# Editing a nanobody against an Archaeoglobi restriction endonuclease

The target is a restriction endonuclease from an Archaeoglobi archaeon.

Target sequence: MWQKFERFIEEIFSHHGYETIVHHVFFYRARRYEVDVLAVRDERVFAVDCKFYQNHWYRRSKIRGEAKRHSRRCEALSEKLGKRVIPLLVTLIEEDILMEEGCIIISHEKLNDFLLNAEIYLEELGVIF

Starting nanobody, numbered sequentially along the chain: EVQLVESGGGLVQPGGSLRLSCAASGFRVSAYVMSWVRQAPGKGLEWVSYINAYRGTTNYADSVKGRFTISRDNSKNTLYLQMNSLRAEDTASYYCARQSILTLEPDVWGQGTLVTVSS

Computed backbone of the complex, before any changes:
């Protein structure tokens, strides 16, 4: 189930011209990390955490906790690559674009529009200037 | 068109200083890991220094640590190498390079500028 969701998210990025790596594993300061999708186009790098939550009872605090962890993961990747990596957490059921400790939280339904207008959204969120 | 152009090389006495410049066009130096690499006459390439695109973190080869300083001016889209306390063994052609985002291998090179350290 979640593997199909990850592939679906990867295919949206590919459709928008991103070069993608699924299940990217890296090591930084002797610690192993994995990102679900790493997407690169031009100078822009997204690292995506895909959360397949089907239950509306899922508390917002858990989503925010996952976003915080993903933001820290992307700090490590940015240090390793020497390039800013934009953390993105993609969910099945969350409808608003949110930001938690630098991680962008977005529903899969809004991902296409987000990528079409990425520069505008990233400026509004204070990620780029 | 992506391009790197070095300048500022020349003849200098041991203990002297030079500042090398690398003007970039077709991309922003602030967006890539940028490096200096040198080649002494008849020798292979030797990495000298880099500056990253995340926090501006710098790193240096042991042979130049404490003597050389890499920097960039984003408003001029230019990379610099300040070389102090120059030694005869620093004689080389100096190249600036842009490193690929994912592989970190150089993907764009300048044509080089010659530095000669001699009495």
């Amino acid at each position: 189930m979640w593997q199909k969701f990850e592939r679906f998210i990867e295919e949206i990025f590919s459709h928008h011209g991103y070069e993608t790596i699924v299940h990217h594993v890296f090591f930084y300061r002797a610690r192993r990390y994995e990102v679900d999708v790493l997407a690169v186009r031009d100078e822009r790098v997204f690292a995506v955490d895909c959360k397949f939550y089907q239950n509306h009872w899922y508390r917002r605090s858990k989503i925010r906790g996952e976003a915080k962890r993903h933001s820290r993961r992307c700090e490590a990747l940015s240090e390793k690559l020497g390039k800013r990596v934009i953390p993105l957490l993609v969910t099945l059921i969350e409808e608003d674009i949110l930001m938690e400790e630098g991680c962008i939280i977005i529903s899969h339904e809004k991902l296409n529009d987000f990528l079409l207008n990425a520069e505008i959204y990233l400026e509004e969120l204070g990620v780029i200037f | 068109e992506v391009q790197l152009v070095e300048s500022g090389g020349g003849l200098v006495q041991p203990g002297g200083s030079l500042r090398l410049s690398c003007a970039a066009s077709g991309f922003r130096v602030s967006a890539y890991v940028m490096s200096w690499v040198r080649q002494a006459p008849g020798k292979g390439l030797e990495w000298v220094s880099y500056i990253n695109a995340y926090r501006g973190t710098t790193n240096y080869a042991d042979s130049v640590k404490g003597r050389f300083t890499i920097s960039r001016d984003n408003s001029k889209n230019t990379l610099y190498l300040q070389m102090n306390s120059l030694r005869a063994e620093d004689t080389a052609s100096y190249y600036c390079a842009r490193q690929s985002i994912l592989t970190l291998e150089p993907d764009v090179w300048g044509q080089g500028t010659l530095v000669t350290v001699s009495s």

All structures and outcomes here are computed with a structural model, so they are plausible predictions that no measurement has confirmed.

## Step 1

What does A to Y at position 53, in the binder's CDR2, do?

Prediction: The variant ranks far lower than the starting design, which remains the baseline. A53 forms a backbone-to-backbone hydrogen bond with G82 in a target loop. With tyrosine, the model cannot place the binder reliably, perhaps because a bulky ring obstructs that close approach.

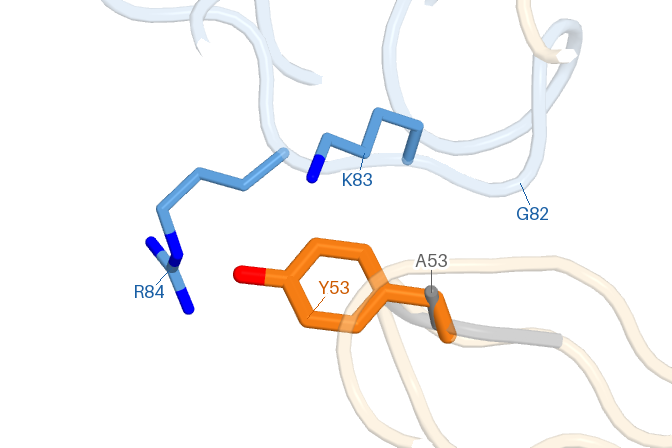
A to Y at position 53, overlaid on the earlier pose, with the old side chain gray, the new one orange and target G82, K83 and R84 blue. In every panel, a dashed line is a polar contact in that particular model; a bond that most other predictions lack is treated as absent in the text.

## Step 2

What follows from A to E at position 53 together with S to A at position 100, in CDR3?

Prediction: Predicted binding is improved, and both edits enter the baseline. E53 keeps the backbone bond with target G82, lies against target K83 and adds a hydrogen bond to the backbone of target R84. Position 100 has no consistent target contact before or after. The contacts point toward the glutamate, but the paired edits leave the credit unassigned.

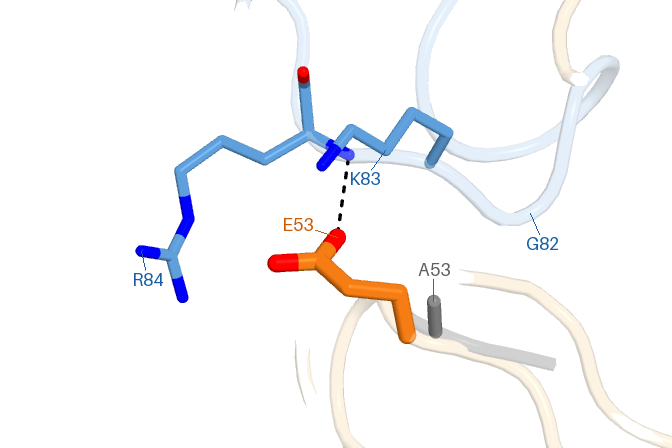
A to E at position 53, with target G82, K83 and R84.

## Step 3

How does N to G at position 52, in CDR2, fare?

Prediction: Predicted binding is greatly reduced, and N52 stays. The asparagine rests against target G82, whereas the glycine variant has no dependable placement. Losing the side chain probably removes support for that contact and may loosen CDR2.

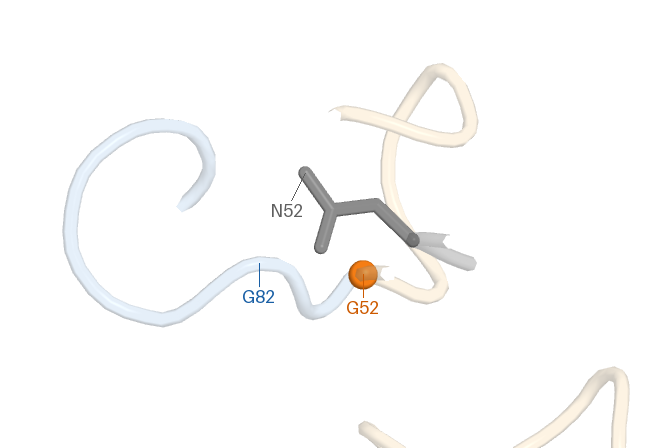
N to G at position 52, with target G82.

## Step 4

What is the effect of A to E at position 31, in CDR1?

Prediction: The predicted effect is strongly negative, so the edit is dropped. A31 touches target E43, and its backbone hydrogen-bonds to target K83. With glutamate the complex becomes uncertain, plausibly because the new negative charge repels target E43.

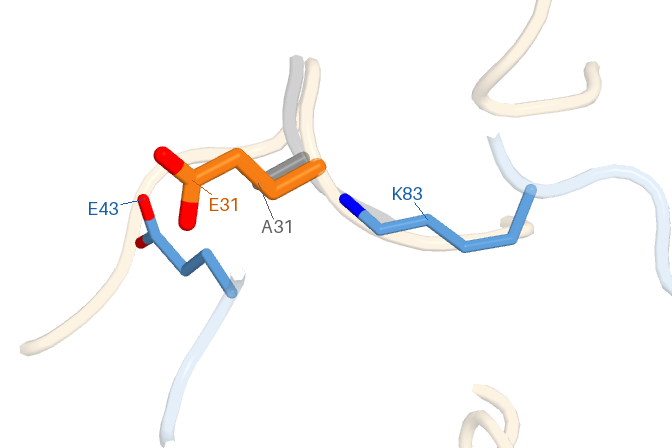
A to E at position 31, overlaid on the earlier pose, with target E43 and K83.

## Step 5

How does Y to I at position 54, in CDR2, compare with the baseline?

Prediction: It is far inferior by the score, and Y54 stays. The tyrosine spans target helix residues S78 and E79 and loop residues G82, K83 and R84, while its backbone bonds with that of G82. The isoleucine variant finds no clear binding position. A shorter, branched side chain probably cannot cover the same surface.

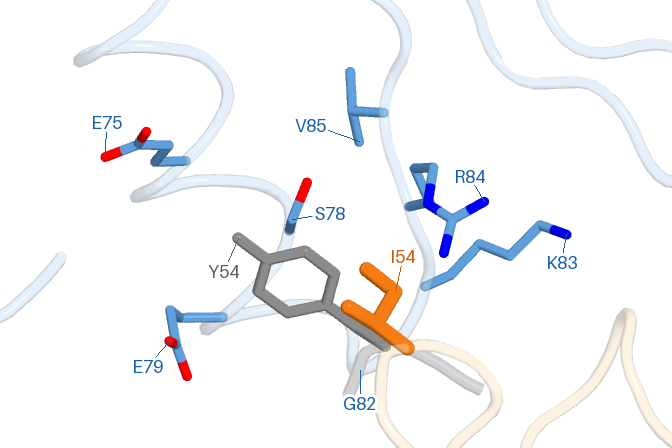
Y to I at position 54, overlaid on the earlier pose, with target S78, E79 and G82 to R84.

## Step 6

What happens with E to W at position 53, in CDR2?

Prediction: The variant is predicted to bind much more weakly and is set aside. E53 engages target G82, K83 and R84, but with tryptophan no contacts can be trusted. The large ring may crowd this loop, and it cannot accept hydrogen bonds as a carboxylate does.

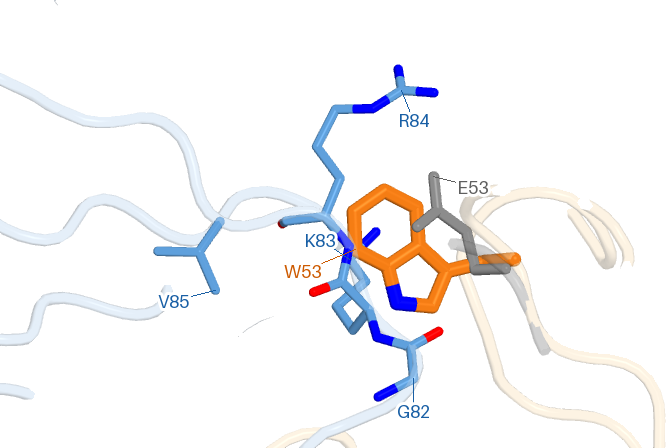
E to W at position 53, overlaid on the earlier pose, with target G82 to V85.

## Step 7

What comes of pairing Y to F at position 54, in CDR2, with L to F at position 102, in CDR3?

Prediction: The pair ranks far lower, and neither edit is kept. In the baseline, Y54 covers the target's helix and loop around G82, and L102 meets target strand residue V40. The variant loses a hydroxyl at one site, gains a ring at the other and cannot be placed with confidence. This step alone cannot separate the two effects.

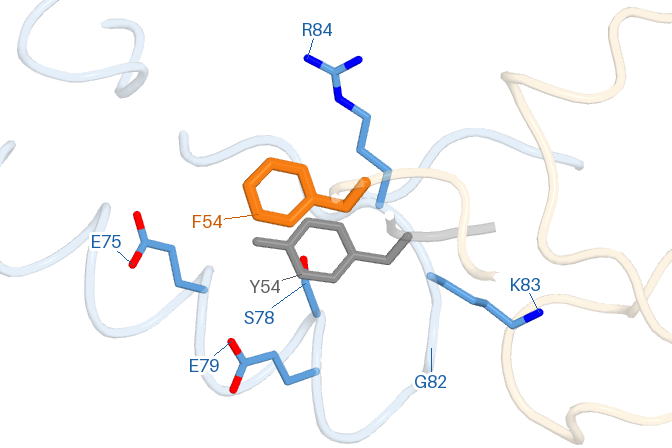
Y to F at position 54, with target E75, S78, E79 and G82 to R84.

## Step 8

Where does E to L at position 53 rank?

Prediction: It ranks much lower, so E53 remains. The glutamate's contacts with target G82 to R84 give way to an unresolved interface. Leucine is similar in size but cannot make the side-chain bond to the backbone of target R84. Since alanine is tolerated, the likely problem is bulk without suitable polar chemistry.

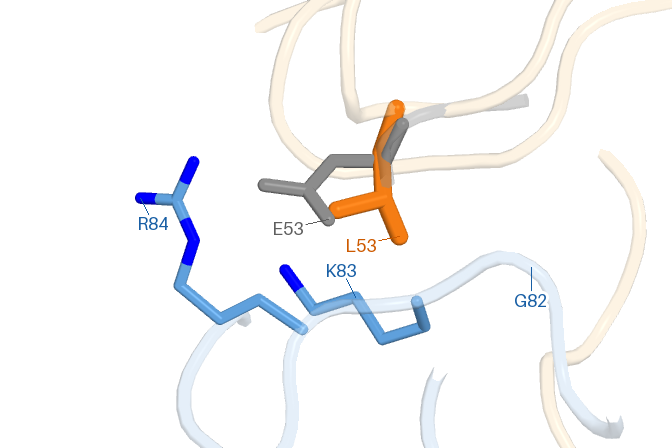
E to L at position 53, overlaid on the earlier pose, with target G82, K83 and R84.

## Step 9

What does I to W at position 101, in CDR3, do?

Prediction: Predicted binding is sharply reduced, and the baseline stands. I101 leans on target K83, a residue whose long hydrocarbon stem can suit an aliphatic partner. With tryptophan the model settles on no convincing arrangement, suggesting that the ring is too large for the space.

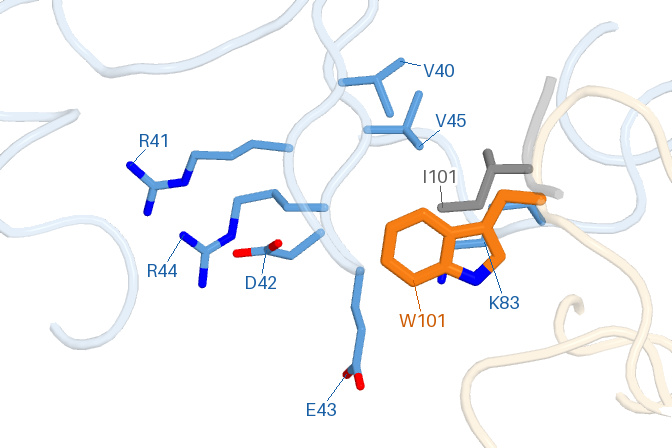
I to W at position 101, with target V40 to V45 and K83.

## Step 10

How does L to Y at position 102, in CDR3, fare?

Prediction: The variant is far inferior by the score, and L102 stays. Leucine makes a nonpolar contact with target V40, while the tyrosine variant's placement is doubtful. A longer, rigid side chain with a polar tip may fit this patch poorly.

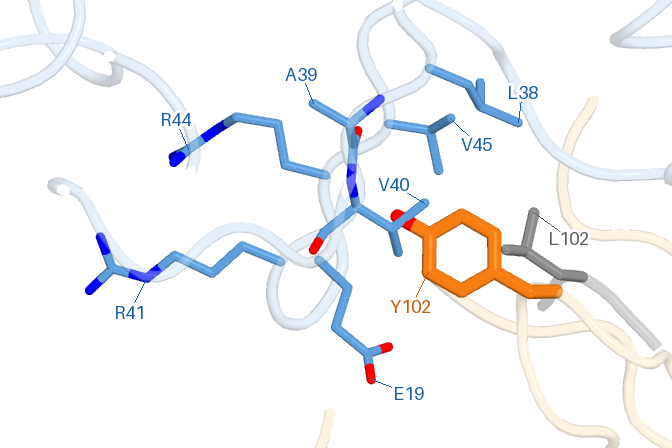
L to Y at position 102, overlaid on the earlier pose, with target E19, L38, V40 and V45.

## Step 11

What is the effect of Y to F at position 54 on its own?

Prediction: The predicted effect is strongly negative, and the edit is discarded. Only a hydroxyl is removed, yet the fit against target S78, E79 and G82 to R84 is no longer reliably modelled. The contacts do not explain this, as they show no hydrogen bond from that hydroxyl. This edit could account for step 7 by itself, leaving the effect of binder F102 unknown.

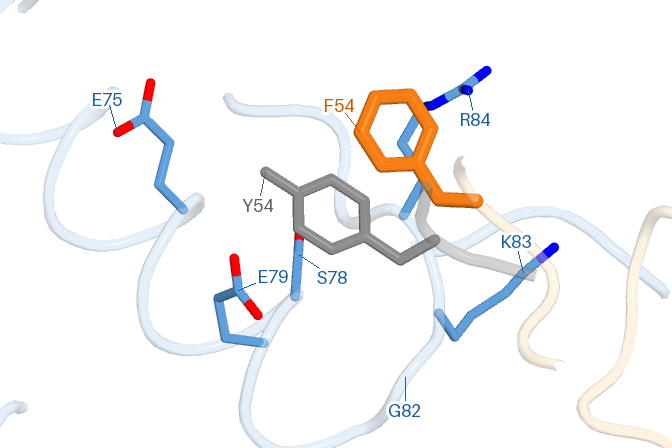
Y to F at position 54, overlaid on the earlier pose, with target E75, S78, E79 and G82 to R84.

## Step 12

What happens with F to Y at position 27, in CDR1?

Prediction: Predicted binding is essentially unchanged, so the baseline keeps F27. Neither ring makes lasting contact with the target, which may be why the added hydroxyl matters little. Elsewhere, binder L102 gains a contact with target L38, without evident benefit.

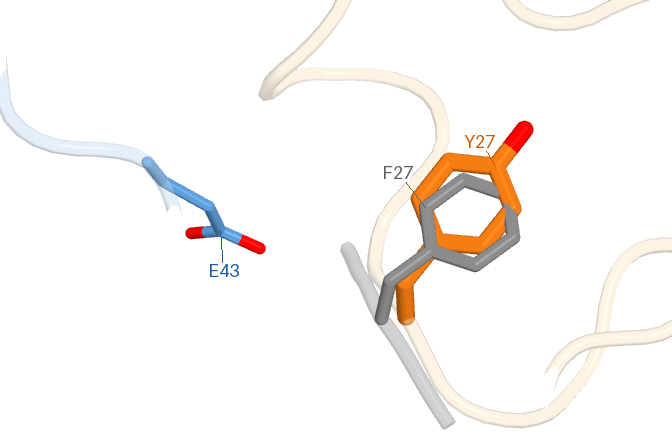
F to Y at position 27, with target E43.

## Step 13

How does V to A at position 33, in CDR1, compare with the baseline?

Prediction: It is predicted to bind far more weakly, and V33 is retained. Valine sits against target G82, and with alanine the binder's position becomes uncertain. Because glycine offers no side chain, the binder probably has to fill the gap itself, and alanine may fall short.

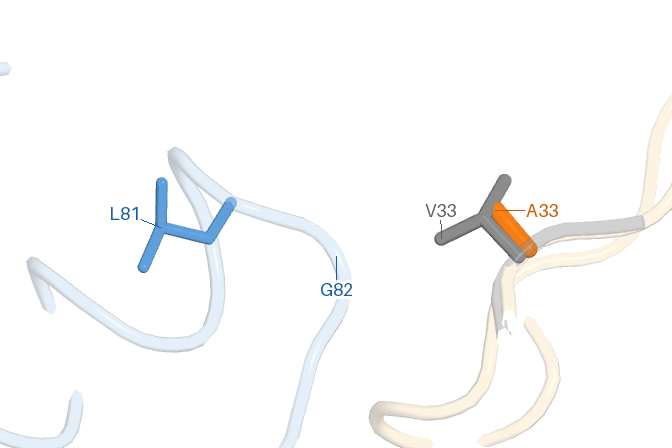
V to A at position 33, with target L81 and G82.

## Step 14

What follows from Y to K at position 32, in CDR1?

Prediction: The variant ranks far lower and is not carried forward. Y32 only grazes target D42 and E43. Lysine might seem suited to these acidic residues, yet it yields no credible complex. Such light contacts do not explain the loss, though the ring may help shape the binder's own loops.

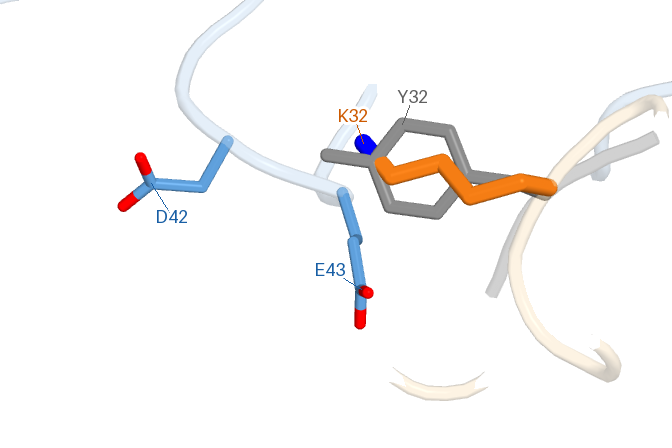
Y to K at position 32, with target D42 and E43.

## Step 15

What does E to Y at position 53 do?

Prediction: Predicted binding is greatly reduced, and E53 stays. Its hydrogen bonds to target G82 and R84 and its contact with target K83 are replaced by no well-defined interface. Together with steps 1, 6 and 8, this suggests that the site rejects bulky, largely hydrophobic side chains.

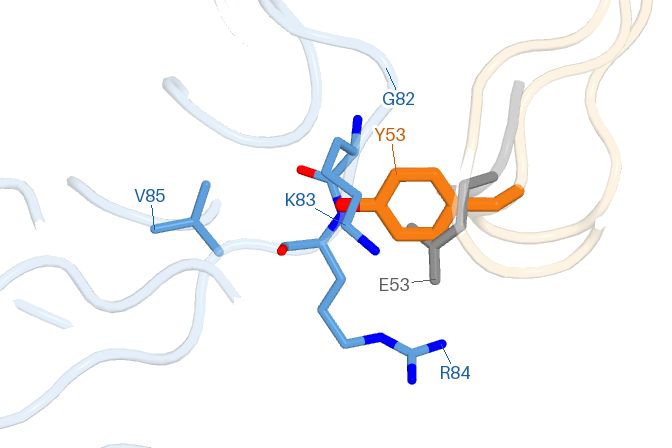
E to Y at position 53, overlaid on the earlier pose, with target G82 to V85.

## Step 16

How does L to Q at position 104, in CDR3, fare?

Prediction: The variant is superior by the score and becomes the baseline. Leucine simply rests against target L81. Glutamine keeps that contact and adds a hydrogen bond to the same residue's backbone, a likely source of the gain. Nearby, binder I101 picks up contacts with target V40 and E43, and binder L102 with target E19, so a shift in CDR3 may also contribute.

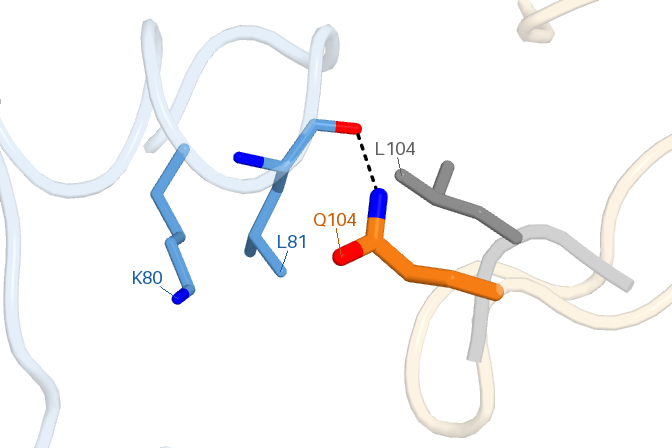
L to Q at position 104, with target K80 and L81.

## Step 17

What is the effect of A to W at position 31, in CDR1?

Prediction: The variant is predicted to bind more tightly, and the edit is kept. W31 preserves the backbone hydrogen bond to target K83 and covers target D42 as well as E43. Binder Y32 gains a hydrogen bond to target D42, and binder I101 now touches it too. Both lose contact with target E43, as the salt bridge from binder R28 to E43 also disappears. A broad, uncharged ring seems to suit this acidic loop well enough to outweigh those losses, without the repulsion suspected for glutamate.

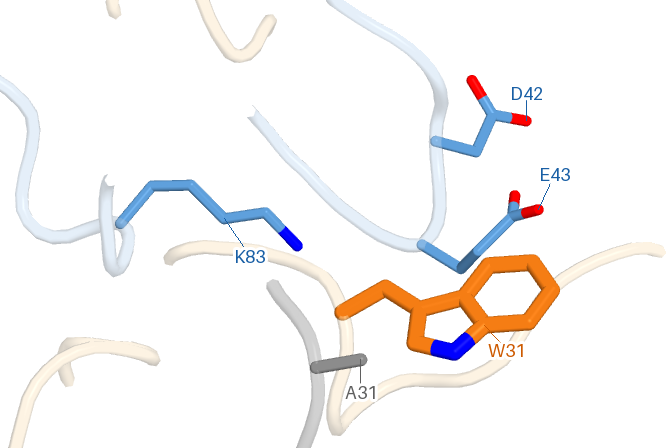
A to W at position 31, with target D42, E43 and K83.

## What this target wants from a binder

The best design ranks far higher than the start and has a confidently modelled interface. It carries A to W at position 31, A to E at position 53, S to A at position 100 and L to Q at position 104.

Final nanobody: EVQLVESGGGLVQPGGSLRLSCAASGFRVSWYVMSWVRQAPGKGLEWVSYINEYRGTTNYADSVKGRFTISRDNSKNTLYLQMNSLRAEDTASYYCARQAILTQEPDVWGQGTLVTVSS

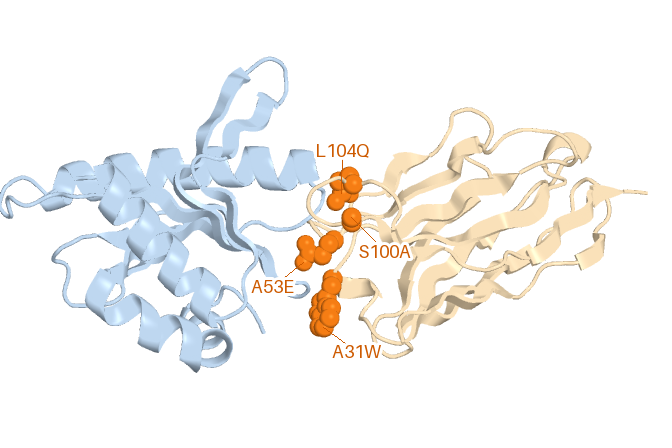
The final complex, with the target pale blue, the binder pale orange and side chains that differ from the start as orange spheres.

The predictions favor a close fit around target L81 to R84, with hydrogen bonds to its backbone. On the binder, that means V33 and N52 against target G82, flexible polar side chains at E53 and Q104, and tyrosine specifically at position 54. Binder R55 adds a salt bridge to target E79, though its importance is untested.

On the neighboring surface, they favor uncharged aromatics, W31 and Y32, at the target's acidic D42 and E43 loop, and aliphatic I101 and L102 against target V40.

They disfavor trimming binder positions 33 or 52, a negative charge at 31, lysine at 32, leucine or large aromatics at 53, isoleucine or even phenylalanine at 54, tryptophan at 101 and tyrosine at 102.